Reading Mutations in a Minibinder Against an Hpt Domain

How does a small protein grip a helical surface where oily and aromatic side chains lie among amides, hydroxyls and acids? It has to cover the nonpolar groups without stranding the polar ones away from water or a hydrogen-bond partner. That is the problem a 69-residue minibinder faces at this site on an Hpt domain-containing protein from Rhodocyclales. Every structure and binding effect described here is a computer prediction, not a measurement.

Target sequence: MPREPAPAPIESAVHFDPAALRHDLFDSTTALFNVLHTVHPWLADIRGQLRGAVDAGDTASIATICHKLRGGLAQLRASAAVDLVRQLEAACKADLNATLASDNSELLELEAELEALSAELAQFLALR

Starting binder: MKREFREAIEQFINWLINEDGEFSDDELLIYISFLAGMSGFGPVLRELYKKAKTEKLKKAVEKVLRRIQ

Predicted structure:
Amino acid sequence: MPREPAPAPIESAVHFDPAALRHDLFDSTTALFNVLHTVHPWLADIRGQLRGAVDAGDTASIATICHKLRGGLAQLRASAAVDLVRQLEAACKADLNATLASDNSELLELEAELEALSAELAQFLALR
Amino acid sequence: MKREFREAIEQFINWLINEDGEFSDDELLIYISFLAGMSGFGPVLRELYKKAKTEKLKKAVEKVLRRIQ
Repeated sequence: MPREPAPAPIESAVHFDPAALRHDLFDSTTALFNVLHTVHPWLADIRGQLRGAVDAGDTASIATICHKLRGGLAQLRASAAVDLVRQLEAACKADLNATLASDNSELLELEAELEALSAELAQFLALR
Repeated sequence: MKREFREAIEQFINWLINEDGEFSDDELLIYISFLAGMSGFGPVLRELYKKAKTEKLKKAVEKVLRRIQ
């Protein structure tokens, strides 16, 4: 990376770290885009699963879904989303019998971050 | 699993199979780990194992499969 860049322009990701991810993928641009092509629909699918588990009041399923999100988001270098999902996972595991409110602020913040990440992934994929 | 996600998975599998001679052992493990990390795709990784053309790819898939079990 060059010296400290200005605030992230549209070409630079804000919600994940594509330079770090590309490095993890042995500096392969092809591997990067193949991974991102898979991550984008995965994220859409698991976001739907999360909302479904929340609507069903199934806190154990929410915790399981958060665990999957945490792993995939960490691989993607999406640190803001990782921090949010870690917090939600911990809250769910602390009381699996409690129903998480559908308007819980931590949940809504996570969903907003995942939506922003999804939009950013779409923008990145359009560059190819 | 949504259709779009399944289609993306299939494209990723085909990429690995068609290019596997070009990848180091470390590359294969990382790429397969990304595939596995998105859901613990036991059936998907077993499909990759079945379709793999090289022992190198088969062994890499086996390593990741044991890790997610």

The binder meets the target mainly through its first two helices. Each round makes mutations in the current lead, the best binder so far, which is initially the starting design.

1. For binding to the target, is the variant with p.Phe5Ile, p.Tyr31Leu, p.Ser33Thr and p.Phe34Leu an upgrade or a downgrade? It is a large predicted downgrade. In the current lead, Phe5 on helix 1 rests against target Pro41 and Trp42. On helix 2, Tyr31 and Phe34 cover a patch around target Leu25, and Ser33 makes a backbone hydrogen bond with target Gln75. The variant cannot be placed reliably on the target. Losing three rings may remove too much nonpolar surface, but no single mutation can be blamed.

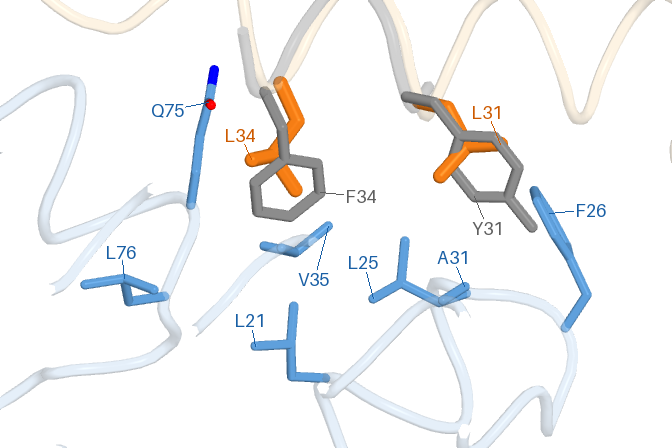
The p.Phe34Leu and p.Tyr31Leu sites, with old side chains gray, new ones orange, and target residues including Leu21, Leu25, Phe26 and Val35 blue. These views use one predicted model apiece and draw its polar contacts as dashes; the text counts only contacts that most of the models share.

2. Is the p.Ala8Gly variant worse at binding the target than the current lead? Yes, it is predicted to be far worse. Binder Ala8, on helix 1, sits against target Thr38, which glycine hardly reaches. Removing the methyl group probably leaves a gap, and glycine may also make the helix less stable.

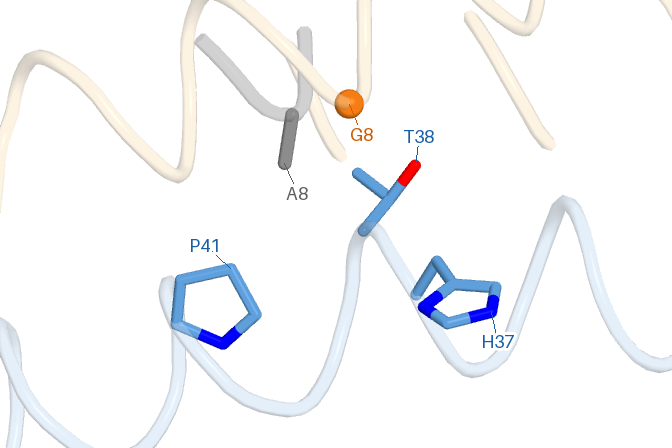
The p.Ala8Gly site with target His37, Thr38 and Pro41.

3. Would you expect p.Lys2Arg, p.Phe12Leu, p.Ile30Leu and p.Phe34Met together to loosen the binder's hold? Yes, the modelled hold loosens greatly. In the binder's opening loop, Arg2 only grazes target Asp45, where lysine made firm contact. Binder Leu12 trades target Val35 for Thr38, Leu30 adds target Leu25, and Met34 gives up target Leu21 and Gln75. Binder Tyr31 also leaves target Phe26, and binder Ser33 loses its hydrogen bond, so the damage appears widely spread.

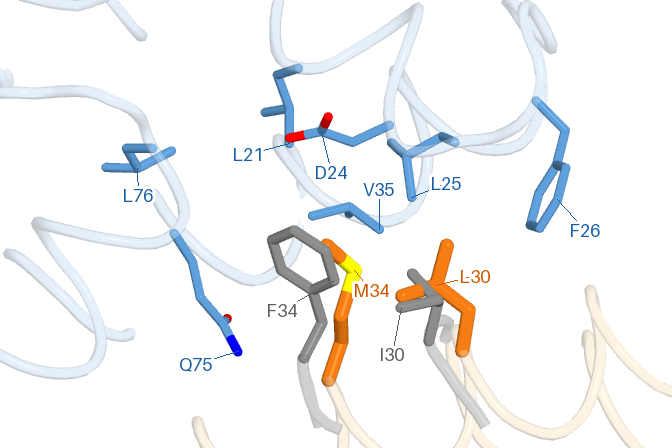
The p.Phe34Met and p.Ile30Leu sites with target Leu21, Leu25, Phe26, Val35 and Gln75.

4. What do p.Phe5Leu, p.Trp15Ser, p.Phe34Tyr and p.Gly37Phe together do to the interaction with the target? They are predicted to loosen it severely. In the current lead, Trp15 on helix 1 spans target Thr30, Ala31 and Asn34, while Gly37 on helix 2 just brushes target Gln75. Serine could hardly cover the same area as tryptophan, but with four mutations and no trustworthy bound structure, the cause stays open.

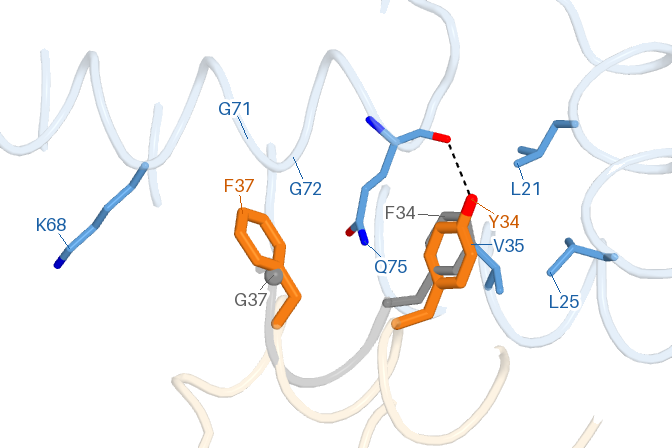
The p.Phe34Tyr and p.Gly37Phe sites with target Leu21, Leu25, Gly71, Gly72 and Gln75.

5. Is the variant with p.Phe5Leu, p.Phe12Leu, p.Tyr31Phe and p.Phe34Leu an upgrade or a downgrade for binding? It is a steep computed downgrade. Three binder rings become leucines, including Phe12, which lies against target Asn34 and Val35, and binder Tyr31 loses its hydroxyl. No dependable complex emerges. Thinning the contact surface of both helices at once is a plausible cause.

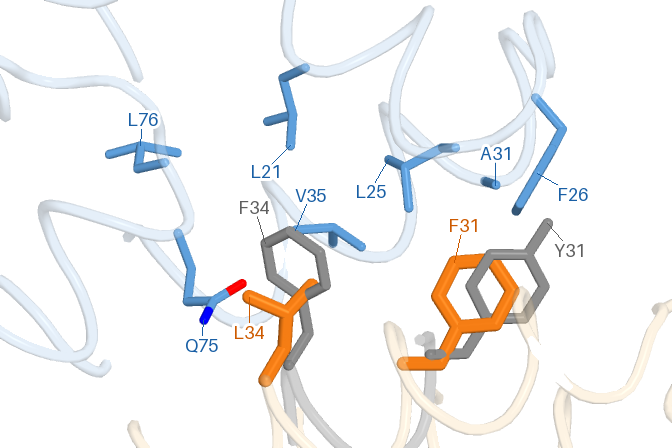
The p.Phe34Leu and p.Tyr31Phe sites with target Leu25, Phe26, Ala31 and Val35.

6. Does the p.Met1Asp variant bind the target worse than the current lead? Yes, much worse in the prediction. Binder Met1, at the tip of the opening loop, only skims target Asp45. The new aspartate lies against target Ala44, and binder Ala8 gains target His37. These added contacts do not explain the loss, though repulsion between the new carboxylate and target Asp45 might.

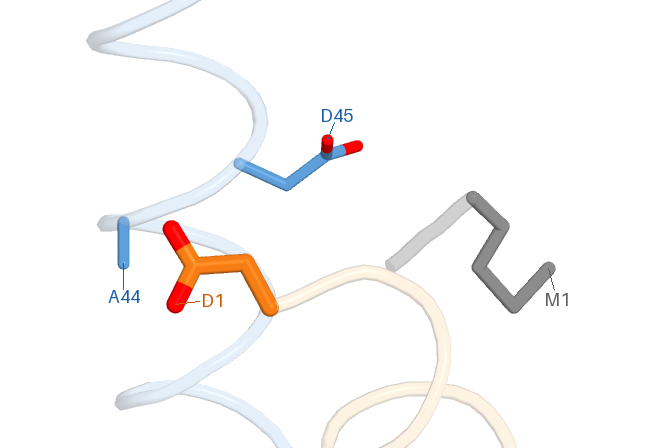
The p.Met1Asp site with target Ala44 and Asp45, the old binder overlaid on the new pose.

7. Would you expect p.Glu4Leu, p.Phe5Leu, p.Phe12Tyr and p.Glu27Leu to weaken the binder's grip? Yes, the predicted grip weakens sharply. Beforehand, binder Glu4 lies at the fringe of target Pro41, binder Glu27 leans on target Phe26, and the two phenylalanines line helix 1's contact face. The variant's position on the target is too uncertain to read new contacts. Two acids become oily and two aromatic contacts are altered, and these effects cannot be separated.

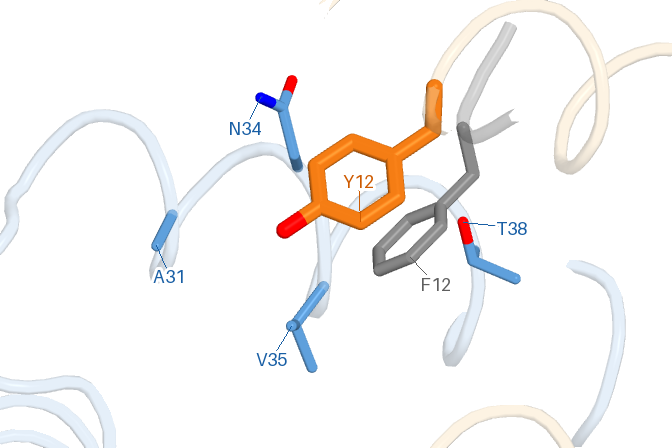
The p.Phe12Tyr site with target Ala31, Asn34, Val35 and Thr38, the variant overlaid on the earlier design's pose.

8. What happens to the interaction with p.Tyr31Leu, p.Ser33His, p.Gly37Leu and p.Met38Thr, all on helix 2? It loosens greatly in the model. Binder Leu31 keeps target Phe26 but loses Leu25 and Ala31. The threonine replacing binder Met38 still meets target Val39 and Trp42, but loses target Thr38 and a backbone hydrogen bond to Trp42. Binder His33 drops the bond to target Gln75, which binder Leu37 now touches, and binder Phe23 replaces binder Asp26 against target Phe26. The gains apparently fail to offset the losses.

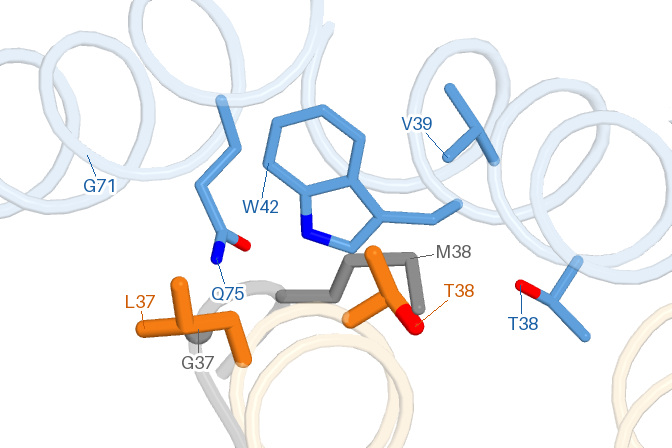
The p.Met38Thr and p.Gly37Leu sites with target Thr38, Val39, Trp42, Gly71 and Gln75.

9. For target binding, is p.Phe12Met an upgrade or a downgrade? It is a major predicted downgrade. The binder's ring lies firmly against target Asn34 and Val35, whereas methionine makes only glancing contact with target Val35 and Thr38. Binder Ala8 picks up target His37, but that is no rescue. Both side chains are nonpolar, so the ring's breadth and rigidity probably matter here.

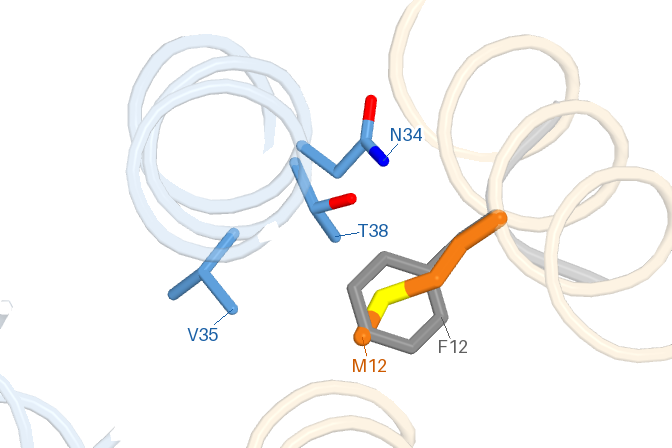
The p.Phe12Met site with target Asn34, Val35 and Thr38.

10. Is the p.Ile30Val variant worse at binding than the current lead? No, it is predicted to be better, and it becomes the current lead. At this helix 2 position, isoleucine and valine both touch target Phe26, so the contacts do not explain the gain. Valine, one carbon smaller, may simply fit more comfortably beside the ring.

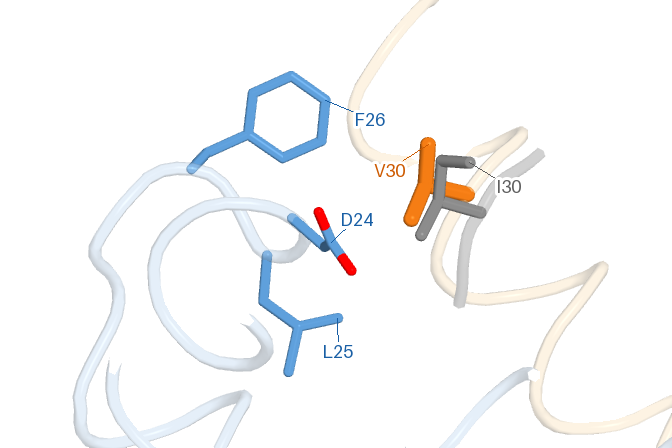
The p.Ile30Val site with target Asp24, Leu25 and Phe26.

11. Would you expect p.Phe5Leu, p.Trp15Ser, p.Phe34Tyr and p.Met38Phe to loosen the hold on the target? Yes, the computed hold is far looser. In the current lead, Phe5 and Met38 both meet target Thr38, Trp15 covers target Thr30, Ala31 and Asn34, and Phe34 sits among target Leu21, Leu25 and Val35. The variant finds no convincing bound arrangement. It shares three mutations with round 4, which casts suspicion on that group without singling one out.

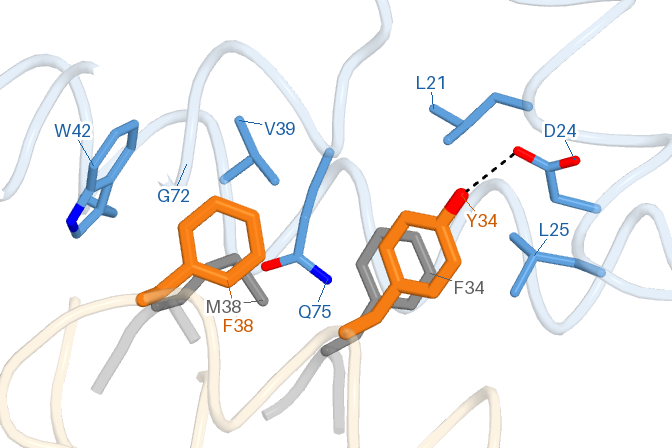
The p.Phe34Tyr and p.Met38Phe sites with target Leu21, Leu25, Val39, Trp42 and Gln75.

12. What does p.Asp26Lys do to the interaction with the target? It is predicted to loosen it. Either side chain at this helix 2 position touches target Phe26, but binder Tyr31 loses the hydrogen bond it makes in the current lead to the backbone of target Leu25. The charge reversal may therefore act indirectly, by shifting nearby geometry.

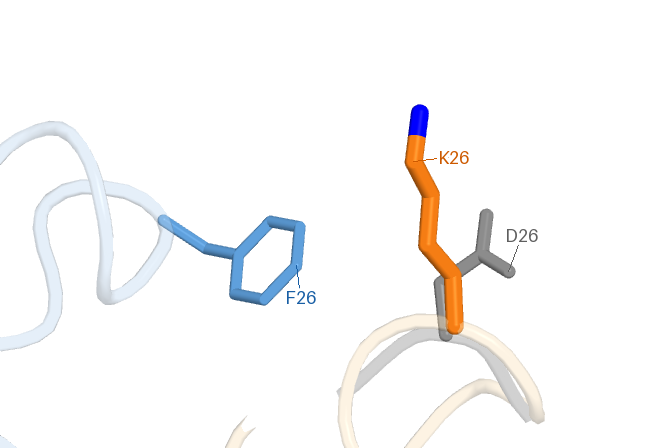
The p.Asp26Lys site with target Phe26.

13. Is the variant with p.Lys2Ser, p.Phe5Leu, p.Asp26Lys and p.Met38Phe an upgrade or a downgrade for binding? It is a predicted upgrade, and all four mutations join p.Ile30Val in the current lead. Binder Ser2 hydrogen-bonds to target Asp45 through both backbone and side chain, where lysine simply rested against it. Binder Leu5 keeps target Pro41 and Trp42 but releases Thr38, and binder Lys26 stays on target Phe26. Binder Phe38 gives up target Thr38 and the backbone bond to Trp42, spreading instead across target Val39, Trp42, Gly72 and Gln75. The new polar bonds and broader packing may outweigh a lysine that was harmful alone, but the credit belongs to the set.

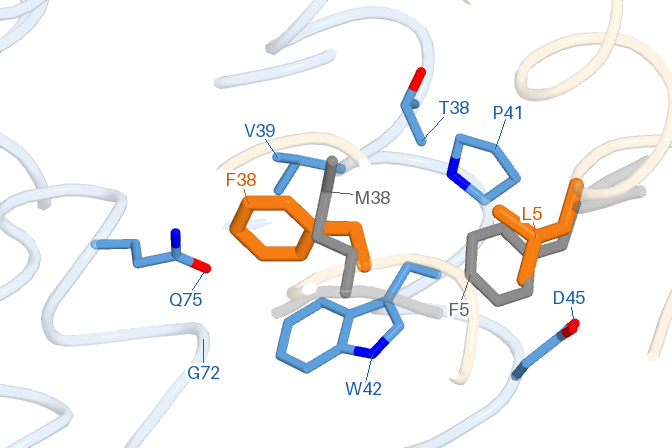
The p.Met38Phe and p.Phe5Leu sites with target Val39, Pro41, Trp42, Gly72 and Gln75.

14. Is the p.Phe34Tyr variant a poorer binder than the current lead? No, it is predicted to be about equivalent, and it is not kept. The helix 2 ring still contacts target Leu21, Leu25, Val35 and Gln75, and tyrosine adds a hydrogen bond to the backbone of that glutamine. The bond may only repay the cost of taking the hydroxyl out of water.

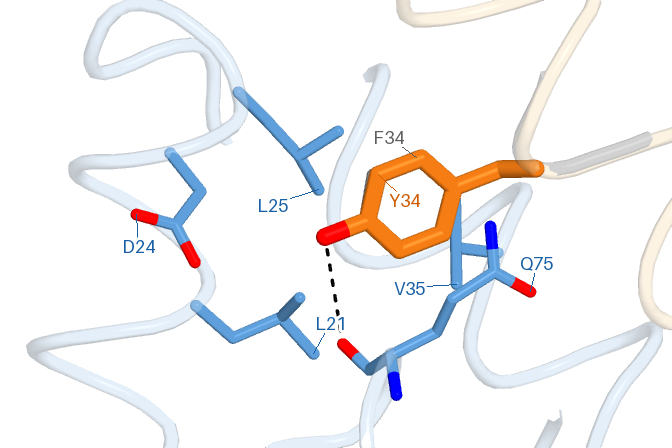
The p.Phe34Tyr site with target Leu21, Asp24, Leu25, Val35 and Gln75.

15. Would you expect p.Gly37Phe to loosen the binder's hold? No, the modelled hold is essentially unchanged, and the current lead stands. Glycine scarcely reaches target Trp42 and Gln75, while phenylalanine lies across target Gly71, Gly72 and Gln75. Binder Ser33, however, loses its backbone hydrogen bond to target Gln75, so gain and loss may cancel.

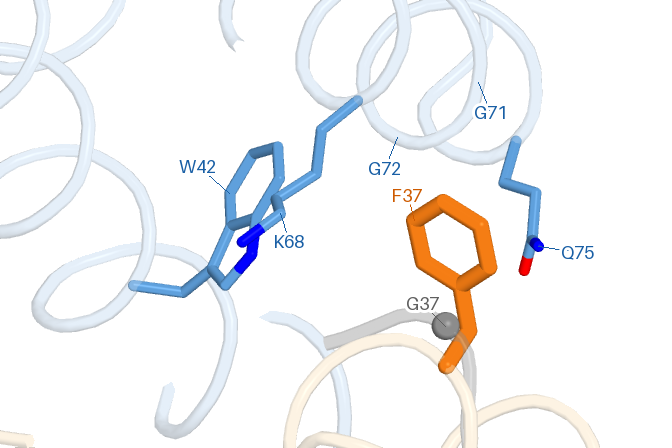
The p.Gly37Phe site with target Trp42, Lys68, Gly71, Gly72 and Gln75.

16. What does p.Glu4Ala do to the interaction? It does nothing notable in the prediction and is not carried forward. Glutamate and alanine alike only brush target Pro41, suggesting that this helix 1 side chain contributes little to the interface.

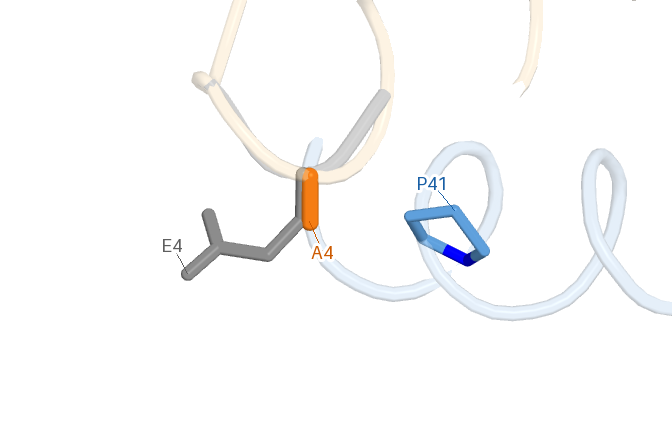
The p.Glu4Ala site with target Pro41.

17. For binding to the target, is p.Lys50Arg an upgrade or a downgrade? Neither: it is a predicted sideways move, and the current lead stays. The position is on binder helix 3, where neither residue keeps any lasting contact with the target, so exchanging one positive side chain for another probably changes little.

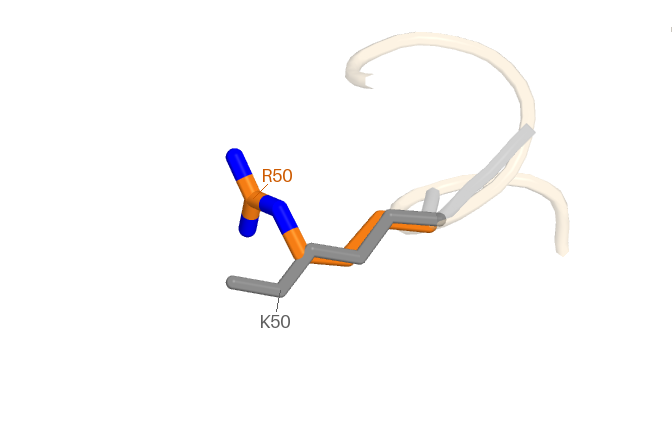
The p.Lys50Arg site, with no target residue near enough to draw.

The best design overall comes from round 13. It carries p.Lys2Ser, p.Phe5Leu, p.Asp26Lys, p.Ile30Val and p.Met38Phe, is predicted to bind better than the start, and has a confidently modelled interface.

Final binder: MSRELREAIEQFINWLINEDGEFSDKELLVYISFLAGFSGFGPVLRELYKKAKTEKLKKAVEKVLRRIQ

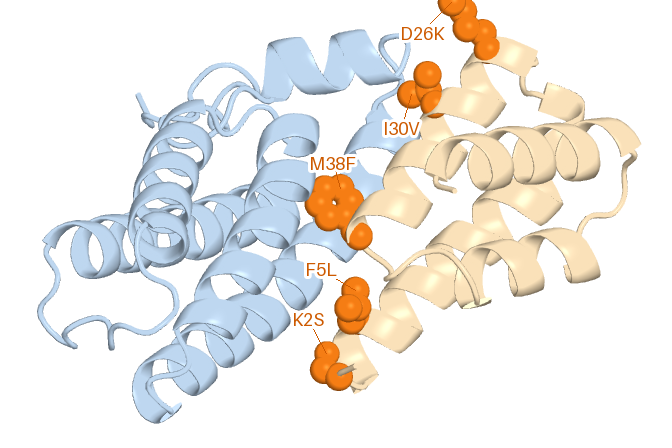
The whole final complex, with the target pale blue, the binder pale orange, and side chains that differ from the start as orange spheres.

What, then, does this target want? On binder helix 1, the predictions favor alanine over glycine at position 8, against target His37 and Thr38, and phenylalanine over methionine at 12, against target Asn34 and Val35. Binder Gln11 adds a hydrogen bond to target His37, though its worth is untested. Binder Trp15 also looks worth keeping: p.Trp15Ser is never tried alone, but each mutation accompanying it is tolerated in another setting.

On helix 2, the predictions favor valine over isoleucine at 30, beside target Phe26, and a ring at 34, phenylalanine or tyrosine, over target Leu21, Leu25 and Val35. Binder Tyr31 supplies both packing and a hydrogen bond at target Leu25. Variants lacking Tyr31 or the ring at 34 all fare badly, though always with other mutations present. Binder Ser2, Leu5, Lys26 and Phe38 are favored as a set, giving target Asp45 a small hydrogen-bonding partner and target Trp42 nonpolar neighbors.

The predictions argue against aspartate at binder position 1, p.Asp26Lys on its own, and removing several interface rings at once. They are indifferent to the single mutations tried at binder positions 4, 37 and 50, and they do not reward an extra contact merely for being there.